The target was an acylphosphatase from Lentisphaerota.

Target sequence: MKIQYEAYLVKITGRVTGVGFRYCTRDFVGQFSEVRGYVRNVASGEVEVLLQGKKEHLDVILAWLAHGPSYARVDEIKINIIPLSDELGYFKIK

Starting nanobody, numbered sequentially: QVQLQESGGGLVQPGGSLRLSCAASGTGVNMNRVGWYRQAPGKERELVASIAGKVIYMYAESVEGRFTISRDNVKNTLYLQMNSLKPEDTAMYYCRDFDSESWGQGTQVTVSS

Modelled complex:
Amino acid sequence: MKIQYEAYLVKITGRVTGVGFRYCTRDFVGQFSEVRGYVRNVASGEVEVLLQGKKEHLDVILAWLAHGPSYARVDEIKINIIPLSDELGYFKIK
Amino acid sequence: QVQLQESGGGLVQPGGSLRLSCAASGTGVNMNRVGWYRQAPGKERELVASIAGKVIYMYAESVEGRFTISRDNVKNTLYLQMNSLKPEDTAMYYCRDFDSESWGQGTQVTVSS
């Protein structure tokens, strides 16, 4: 079985700022100790998430991001696959 | 049984555009998780773009900003708008329905001067 590591630059739009989105994302992603990257607000209604890790873990995280915390409304998730980086630290809020 | 039919391929000059279509038909058609793959000569088939559910869109690094995937659930048709085409985009393009694991037969895109 081939383990696949991938990196995604994820743009999330909707009612996703001011609703605890970054905190909940960090808590959820923290269940996967090997996942690197960050979550940050880019603009009102826009959150950026960088995820690097095993594809199976990233798939679970993306499924969760589609709903987000209960006060959020996720309208669109756009994912760009990007090159792996060895410069990423533990997943954090930026 | 889901059947997929691609169309819209052809010969185009670098910098040009093409729009691919994939019509889905048959029993149990569900355009929920769908995507485009491509295979260049001598290479493995690779994901180009996909849609999962209502809100999730994914793109390969090599096509970012140039290709747009879209879906028409009334017509059961998946589209790929390809702009700013490069010779490296030359490949057979395949439509895939992830839930039924069905593939189309492919449509050739050739980008050449």

All structures and effects on binding described here were computed rather than measured.

## Variant 1

Tyr57→Ala + Tyr59→Arg altered the binder's CDR2. These tyrosines rested against target Glu76 and Lys78, respectively, while their backbones hydrogen-bonded to a target strand at Ile77, Ile79 and Ile81. Upon replacement, the complex was predicted to form far less readily, and the starting design remained the current lead. No reliable binding geometry emerged; arginine may have been repelled by target Lys78.

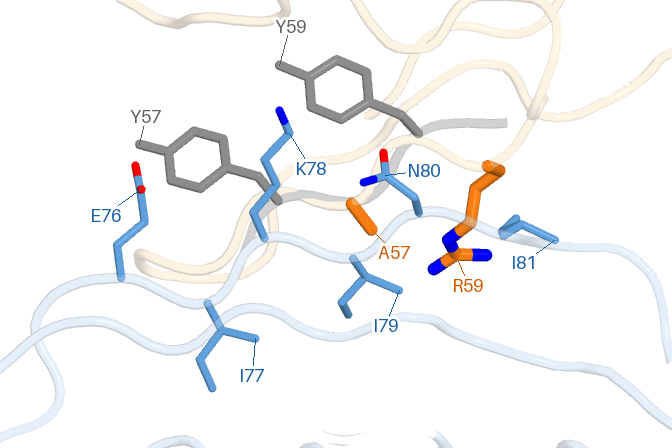
Tyr57→Ala + Tyr59→Arg superimposed on the earlier pose, with old side chains gray, new ones orange and target Glu76 through Ile81 blue. In every panel, a dashed line is a polar contact in that particular model; the discussion ignores those that don't recur across predictions.

## Variant 2

Val55→Ala + Tyr57→Phe + Tyr59→Asn changed both tyrosines and a valine that touched target Asp75 and Ile77. With these replacements, the modelled complex was much weaker. Its arrangement was uncertain, perhaps because alanine and asparagine offered too little nonpolar surface.

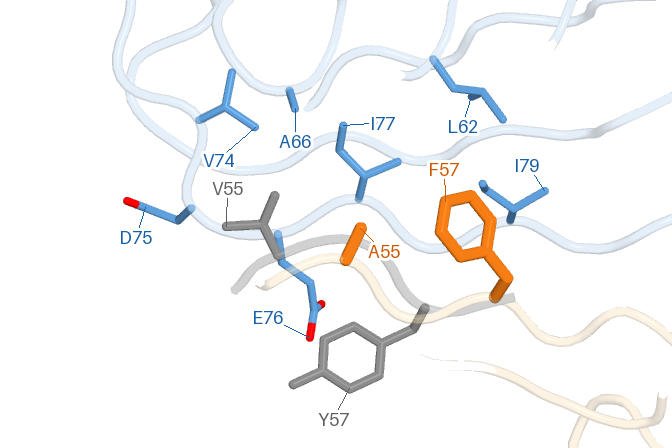
Val55→Ala + Tyr57→Phe superimposed on the earlier pose, near target Asp75, Glu76 and Ile77.

## Variant 3

Val55→Ala + Ile56→Val + Tyr59→Met replaced side chains that together contacted target Ala66, Asp75, Ile77 and Lys78. In prediction, this looked like a far worse binder than the current lead. It could not be placed reliably; shortening adjacent hydrophobic residues plausibly loosened the packing.

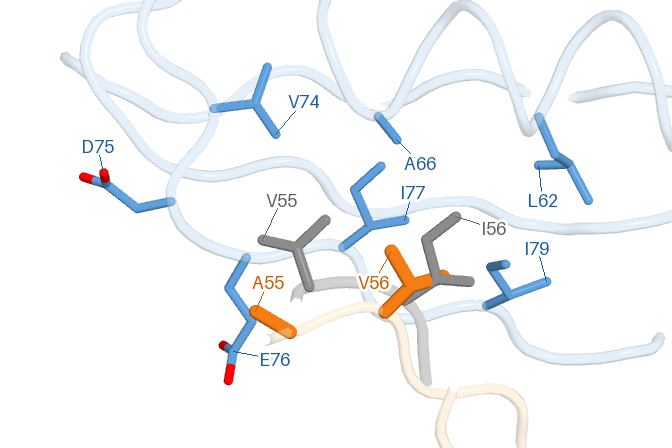
Val55→Ala + Ile56→Val near target Ala66, Asp75 and Ile77.

## Variant 4

Ile56→Val + Tyr57→Leu trimmed the isoleucine lying against target Ala66 and Ile77 and removed the ring beside target Glu76. Predicted affinity was far lower than the current lead's. No dependable contacts emerged, though valine may have underfilled the hydrophobic site.

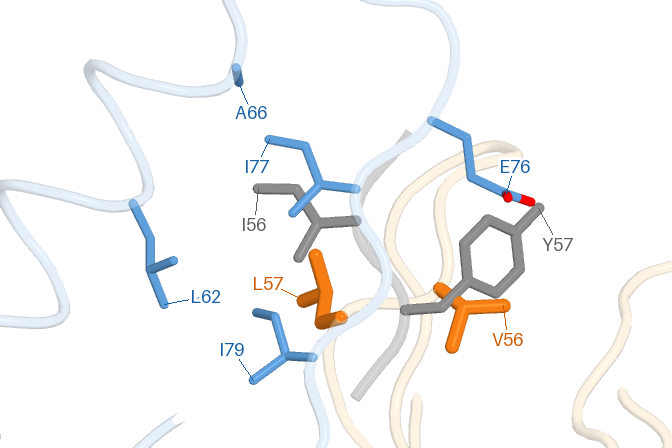
Ile56→Val + Tyr57→Leu superimposed on the earlier pose, near target Ala66, Glu76 and Ile77.

## Variant 5

Ile56→Leu + Tyr59→Asp changed residues touching target Ala66, Ile77 and Lys78. The computed binding comparison strongly favored the current lead. The variant's placement was unresolved, suggesting that any attraction between aspartate and target Lys78 could not offset altered packing.

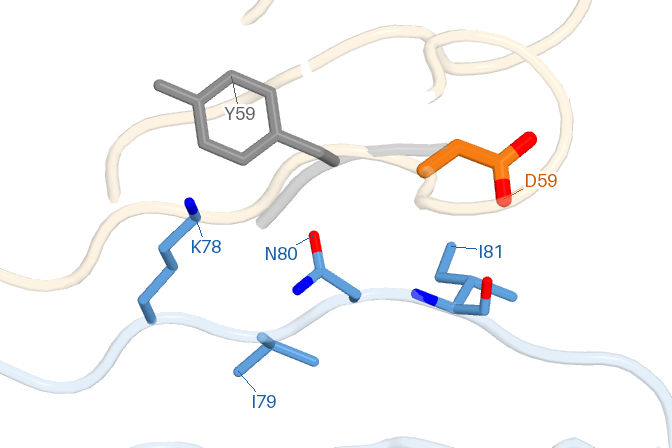
Tyr59→Asp superimposed on the earlier pose, near target Lys78 through Ile81.

## Variant 6

Val55→Met + Tyr59→Val lengthened the side chain beside target Asp75 and Ile77 and shortened the one on target Lys78. The predicted binding outlook was strongly negative. No convincing complex resulted, possibly because valine could not substitute for a broad aromatic face.

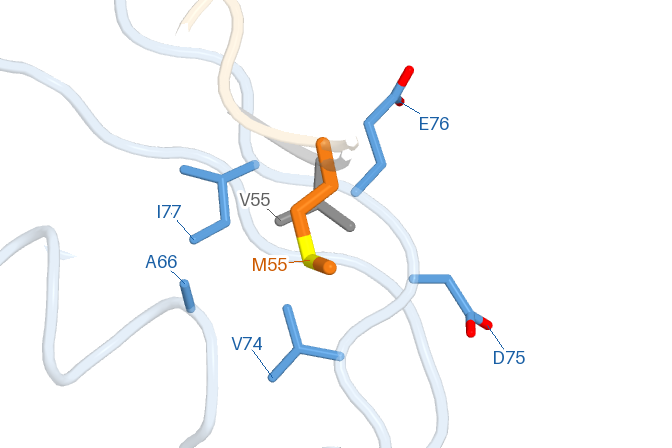
Val55→Met near target Ala66, Asp75 and Ile77.

## Variant 7

Met31→Leu + Ile56→Met changed a CDR1 residue without persistent target contact and the isoleucine touching target Ala66 and Ile77. Upon replacement, the complex was expected to form far less readily. Its geometry was unreliable, and neither replacement could be blamed individually.

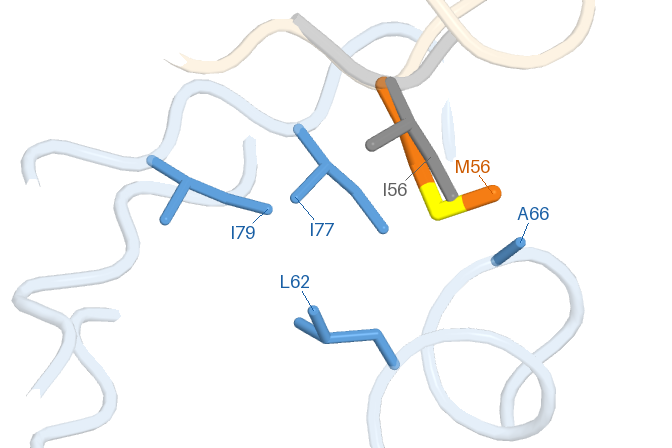
Ile56→Met superimposed on the earlier pose, near target Leu62, Ala66, Ile77 and Ile79.

## Variant 8

Val55→Ile + Tyr59→Phe enlarged the residue touching target Asp75 and Ile77 and removed the hydroxyl from the ring on target Lys78. With both introduced, the modelled complex was tighter, and this variant became the current lead.

Binder Ile55 packed against target Ala66, Val74 and Asp75 and kept its backbone hydrogen bond to Ile77. Binder Phe59 preserved the tyrosine's packing and backbone bonds. The extra carbon at position 55 plausibly improved the hydrophobic fit, although the two contributions were not separated.

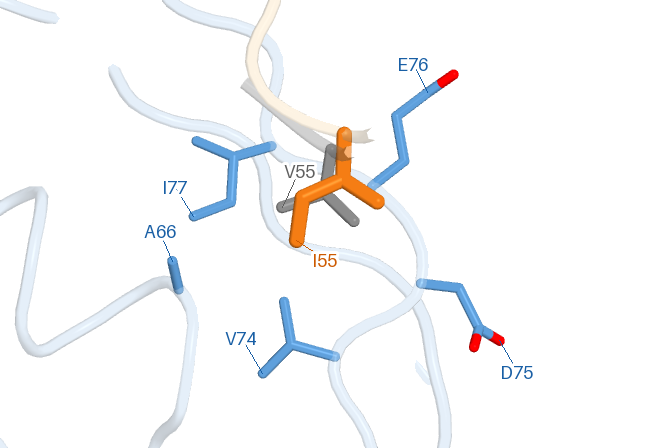
Val55→Ile near target Ala66, Val74 and Asp75.

## Variant 9

Ile55→Leu + Tyr57→Val altered the isoleucine against target Ala66, Val74 and Asp75 and the ring against target Glu76. The modelled variant looked like a much poorer binder than the current lead. It had no well-defined position. Moving the branch point at residue 55, or introducing one beside the backbone at 57, may have spoiled the fit.

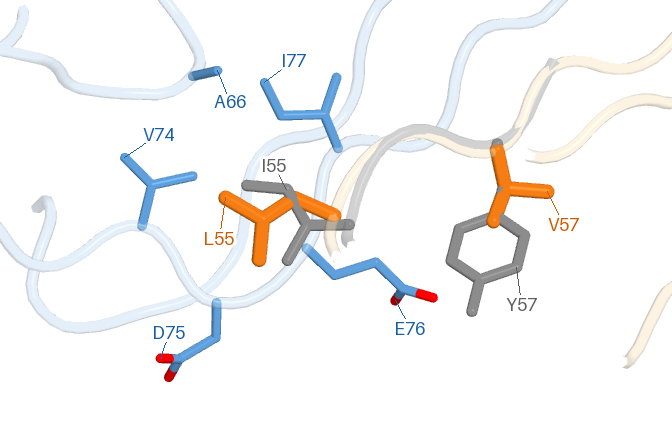
Ile55→Leu + Tyr57→Val near target Ala66, Val74, Asp75 and Glu76.

## Variant 10

Ile56→Lys + Phe59→Leu replaced residues that, in the current lead, touched target Ile77 and Lys78, respectively. Computed affinity fell sharply. No trustworthy arrangement emerged; placing a charge against nonpolar surface and losing the aromatic ring were both plausible costs.

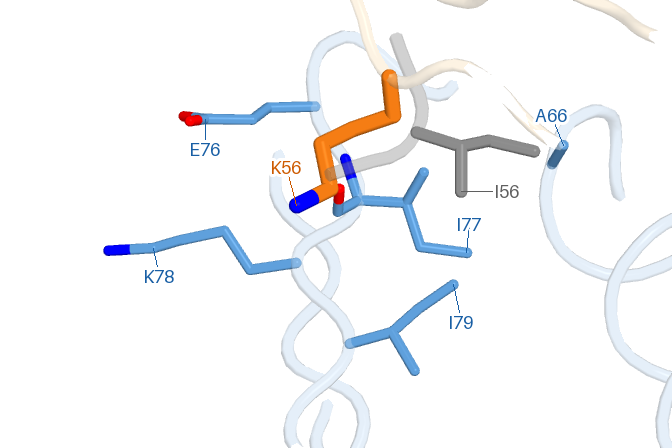
Ile56→Lys near target Ala66, Ile77 and Ile79.

## Variant 11

Ile56→Met + Tyr57→Ser changed the side chains resting on target Ile77 and Glu76, respectively. The predicted binding advantage went to the variant, which became the current lead.

Binder Met56 reached target Leu62, Ile77 and Ile79, while binder Ser57 gave up the packing on target Glu76 but retained the backbone hydrogen bonds. Flexible methionine probably suited the hydrophobic surface between helix and strand. It had also appeared in the unfavorable variant 7, however, so any benefit seemed to depend on the accompanying residues.

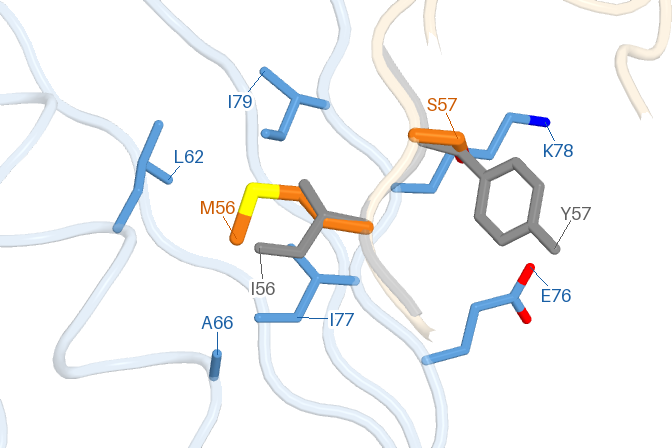
Ile56→Met + Tyr57→Ser near target Leu62, Glu76, Ile77 and Ile79.

## Variant 12

Ile55→Leu + Ser57→Val replaced the isoleucine touching target Ala66, Val74 and Asp75 and the serine whose backbone paired with target Ile77 and Ile79. The computed outlook for binding was strongly unfavorable. As in variant 9, this leucine and valine combination gave no credible geometry, suggesting that at least one had an unsuitable shape.

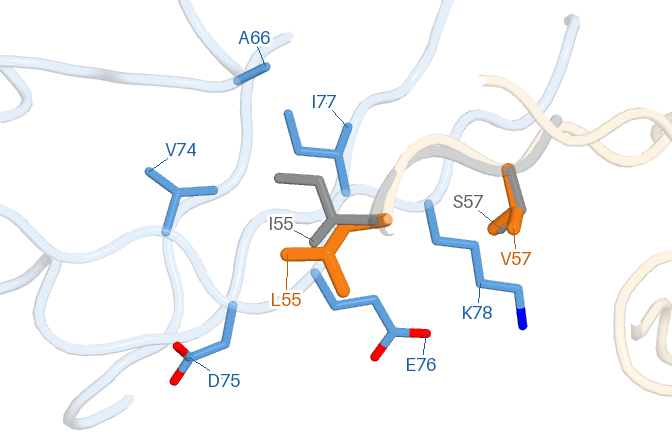
Ile55→Leu + Ser57→Val superimposed on the earlier pose, near target Ala66 and Val74 through Lys78.

## Variant 13

Lys54→Arg + Ser100→Thr + Glu101→Gly changed CDR2 and CDR3 residues lacking sustained target contact. Upon replacement, the complex was predicted to form much less readily. The new residues also lacked such contact, but binder Phe59 lost its packing against target Lys78, suggesting an indirect disturbance.

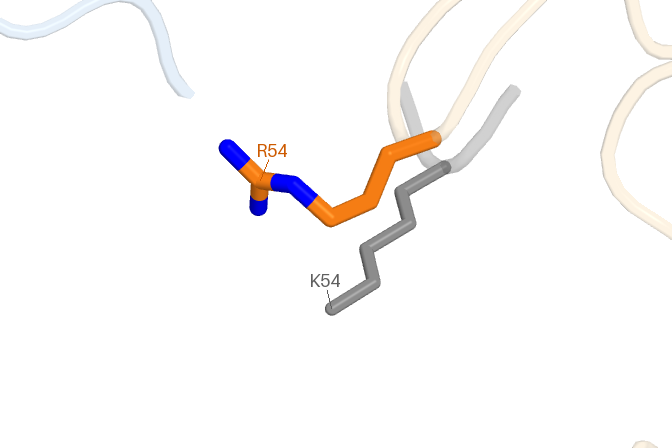
Lys54→Arg, with no target residue close enough to draw.

## Variant 14

Val29→Ser + Asn32→Asp + Phe59→Tyr changed two CDR1 residues without stable target contacts and restored the hydroxyl on the ring against target Lys78. With these introduced, the modelled complex was weaker. Binder Tyr59 kept the same contacts and the CDR1 residues gained none, leaving the decline unexplained.

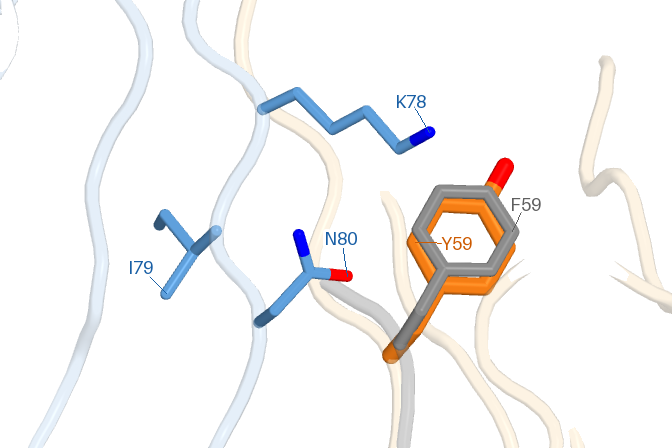
Phe59→Tyr near target Lys78, Ile79 and Asn80.

## Variant 15

Asn30→Ser + Glu101→Gly replaced two loop residues that did not consistently touch the target. In prediction, this looked like a far worse binder than the current lead. Neither new residue engaged the target. Glycine at 101, shared with variant 13, may have loosened CDR3, but it was never tested alone.

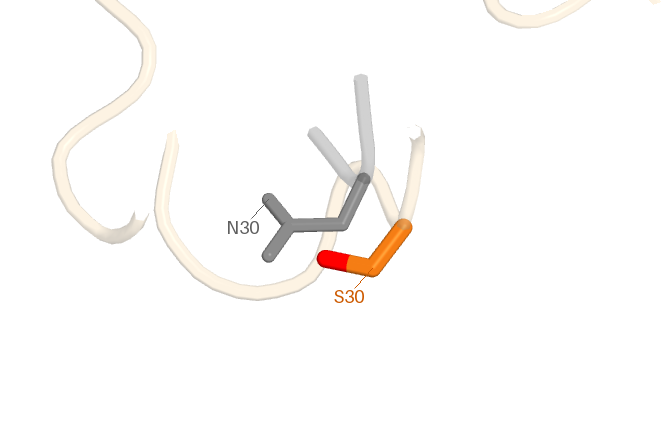
Asn30→Ser, with no target residue near enough to show.

## Variant 16

Lys54→Arg + Phe98→Asp + Ser100→Thr altered CDR2 and CDR3 residues with no lasting target contact. Predicted affinity was higher, and the variant became the current lead. The new residues made no regular contacts that could explain the gain. Two of the replacements had occurred in variant 13, so the contrast pointed to introducing binder Asp98, retaining binder Glu101, or both.

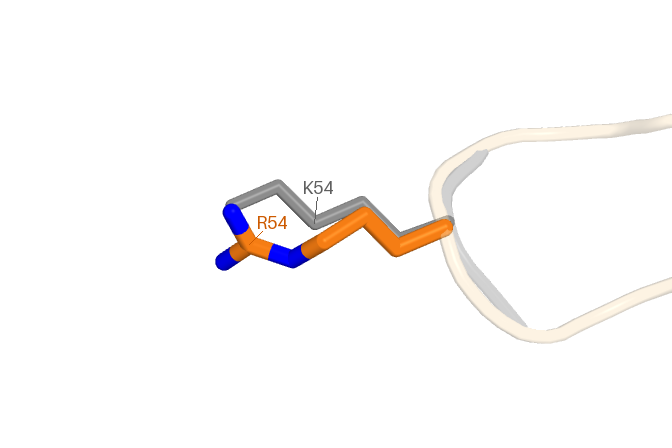
Lys54→Arg, with no target residue within drawing range.

## Variant 17

Ile55→Tyr + Phe59→Tyr changed the isoleucine against target Ala66, Val74 and Asp75 and the ring on target Lys78. The predicted binding advantage lay heavily with the current lead.

Binder Tyr55 retained its backbone bond and contact with target Asp75 but lost target Ala66 and Val74. Binder Tyr59 preserved the existing contacts, and binder Glu61 gained a backbone hydrogen bond to target Ile81. Lost hydrophobic packing may have outweighed that bond, although the added hydroxyl at 59 could also have contributed.

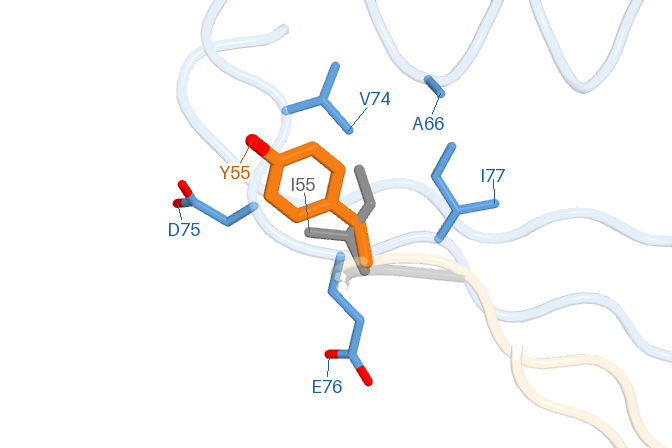
Ile55→Tyr near target Ala66, Val74 and Asp75.

## Variant 18

Met56→Phe + Phe59→Leu replaced the methionine touching target Leu62, Ile77 and Ile79 and the ring beside target Lys78. The predicted binding outlook was much poorer. The complex had no dependable geometry; a rigid ring may have crowded position 56, or leucine may have covered the target lysine inadequately.

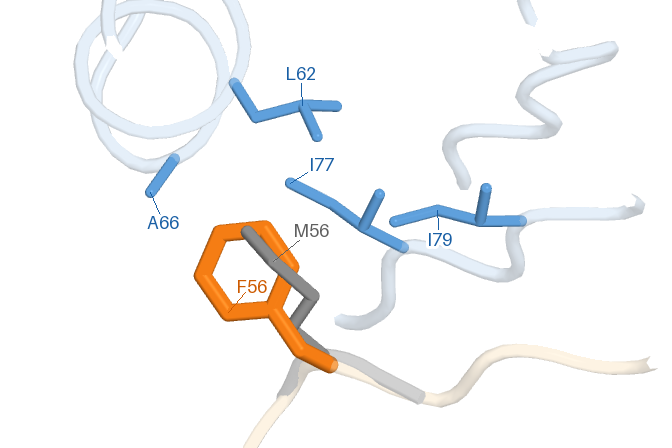
Met56→Phe near target Leu62, Ala66, Ile77 and Ile79.

## What the predictions favored

Variant 16 was the best design overall, with far better predicted binding than the start. It carried Lys54→Arg + Val55→Ile + Ile56→Met + Tyr57→Ser + Tyr59→Phe + Phe98→Asp + Ser100→Thr.

Final sequence: QVQLQESGGGLVQPGGSLRLSCAASGTGVNMNRVGWYRQAPGKERELVASIAGRIMSMFAESVEGRFTISRDNVKNTLYLQMNSLKPEDTAMYYCRDDDTESWGQGTQVTVSS

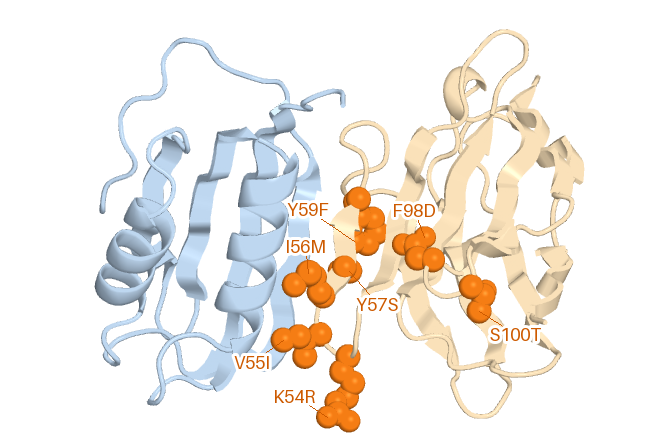
The final complex, with the target pale blue, the binder pale orange and side chains differing from the start as orange spheres.

The predictions favored a CDR2 that paired with the target strand, using the backbones of binder residues 55, 57 and 59 to hydrogen-bond with target Ile77, Ile79 and Ile81. Around this pairing, they preferred isoleucine at 55 against target Ala66 and Val74, flexible methionine at 56 reaching target Leu62, and an aromatic ring at 59 along target Lys78. A small serine sufficed at 57 alongside that methionine. Binder Met58 touched target Tyr8, Ile79 and Ile81, while framework Glu61 and Glu64 touched target Pro83 and Asn80, respectively; none of these three was varied.

The predictions disfavored combinations containing alanine, leucine, methionine or tyrosine at binder position 55, valine, leucine, lysine or phenylalanine at 56, a nonaromatic residue at 59, or glycine at 101. Because every variant carried multiple replacements, these preferences for individual positions remained inferences.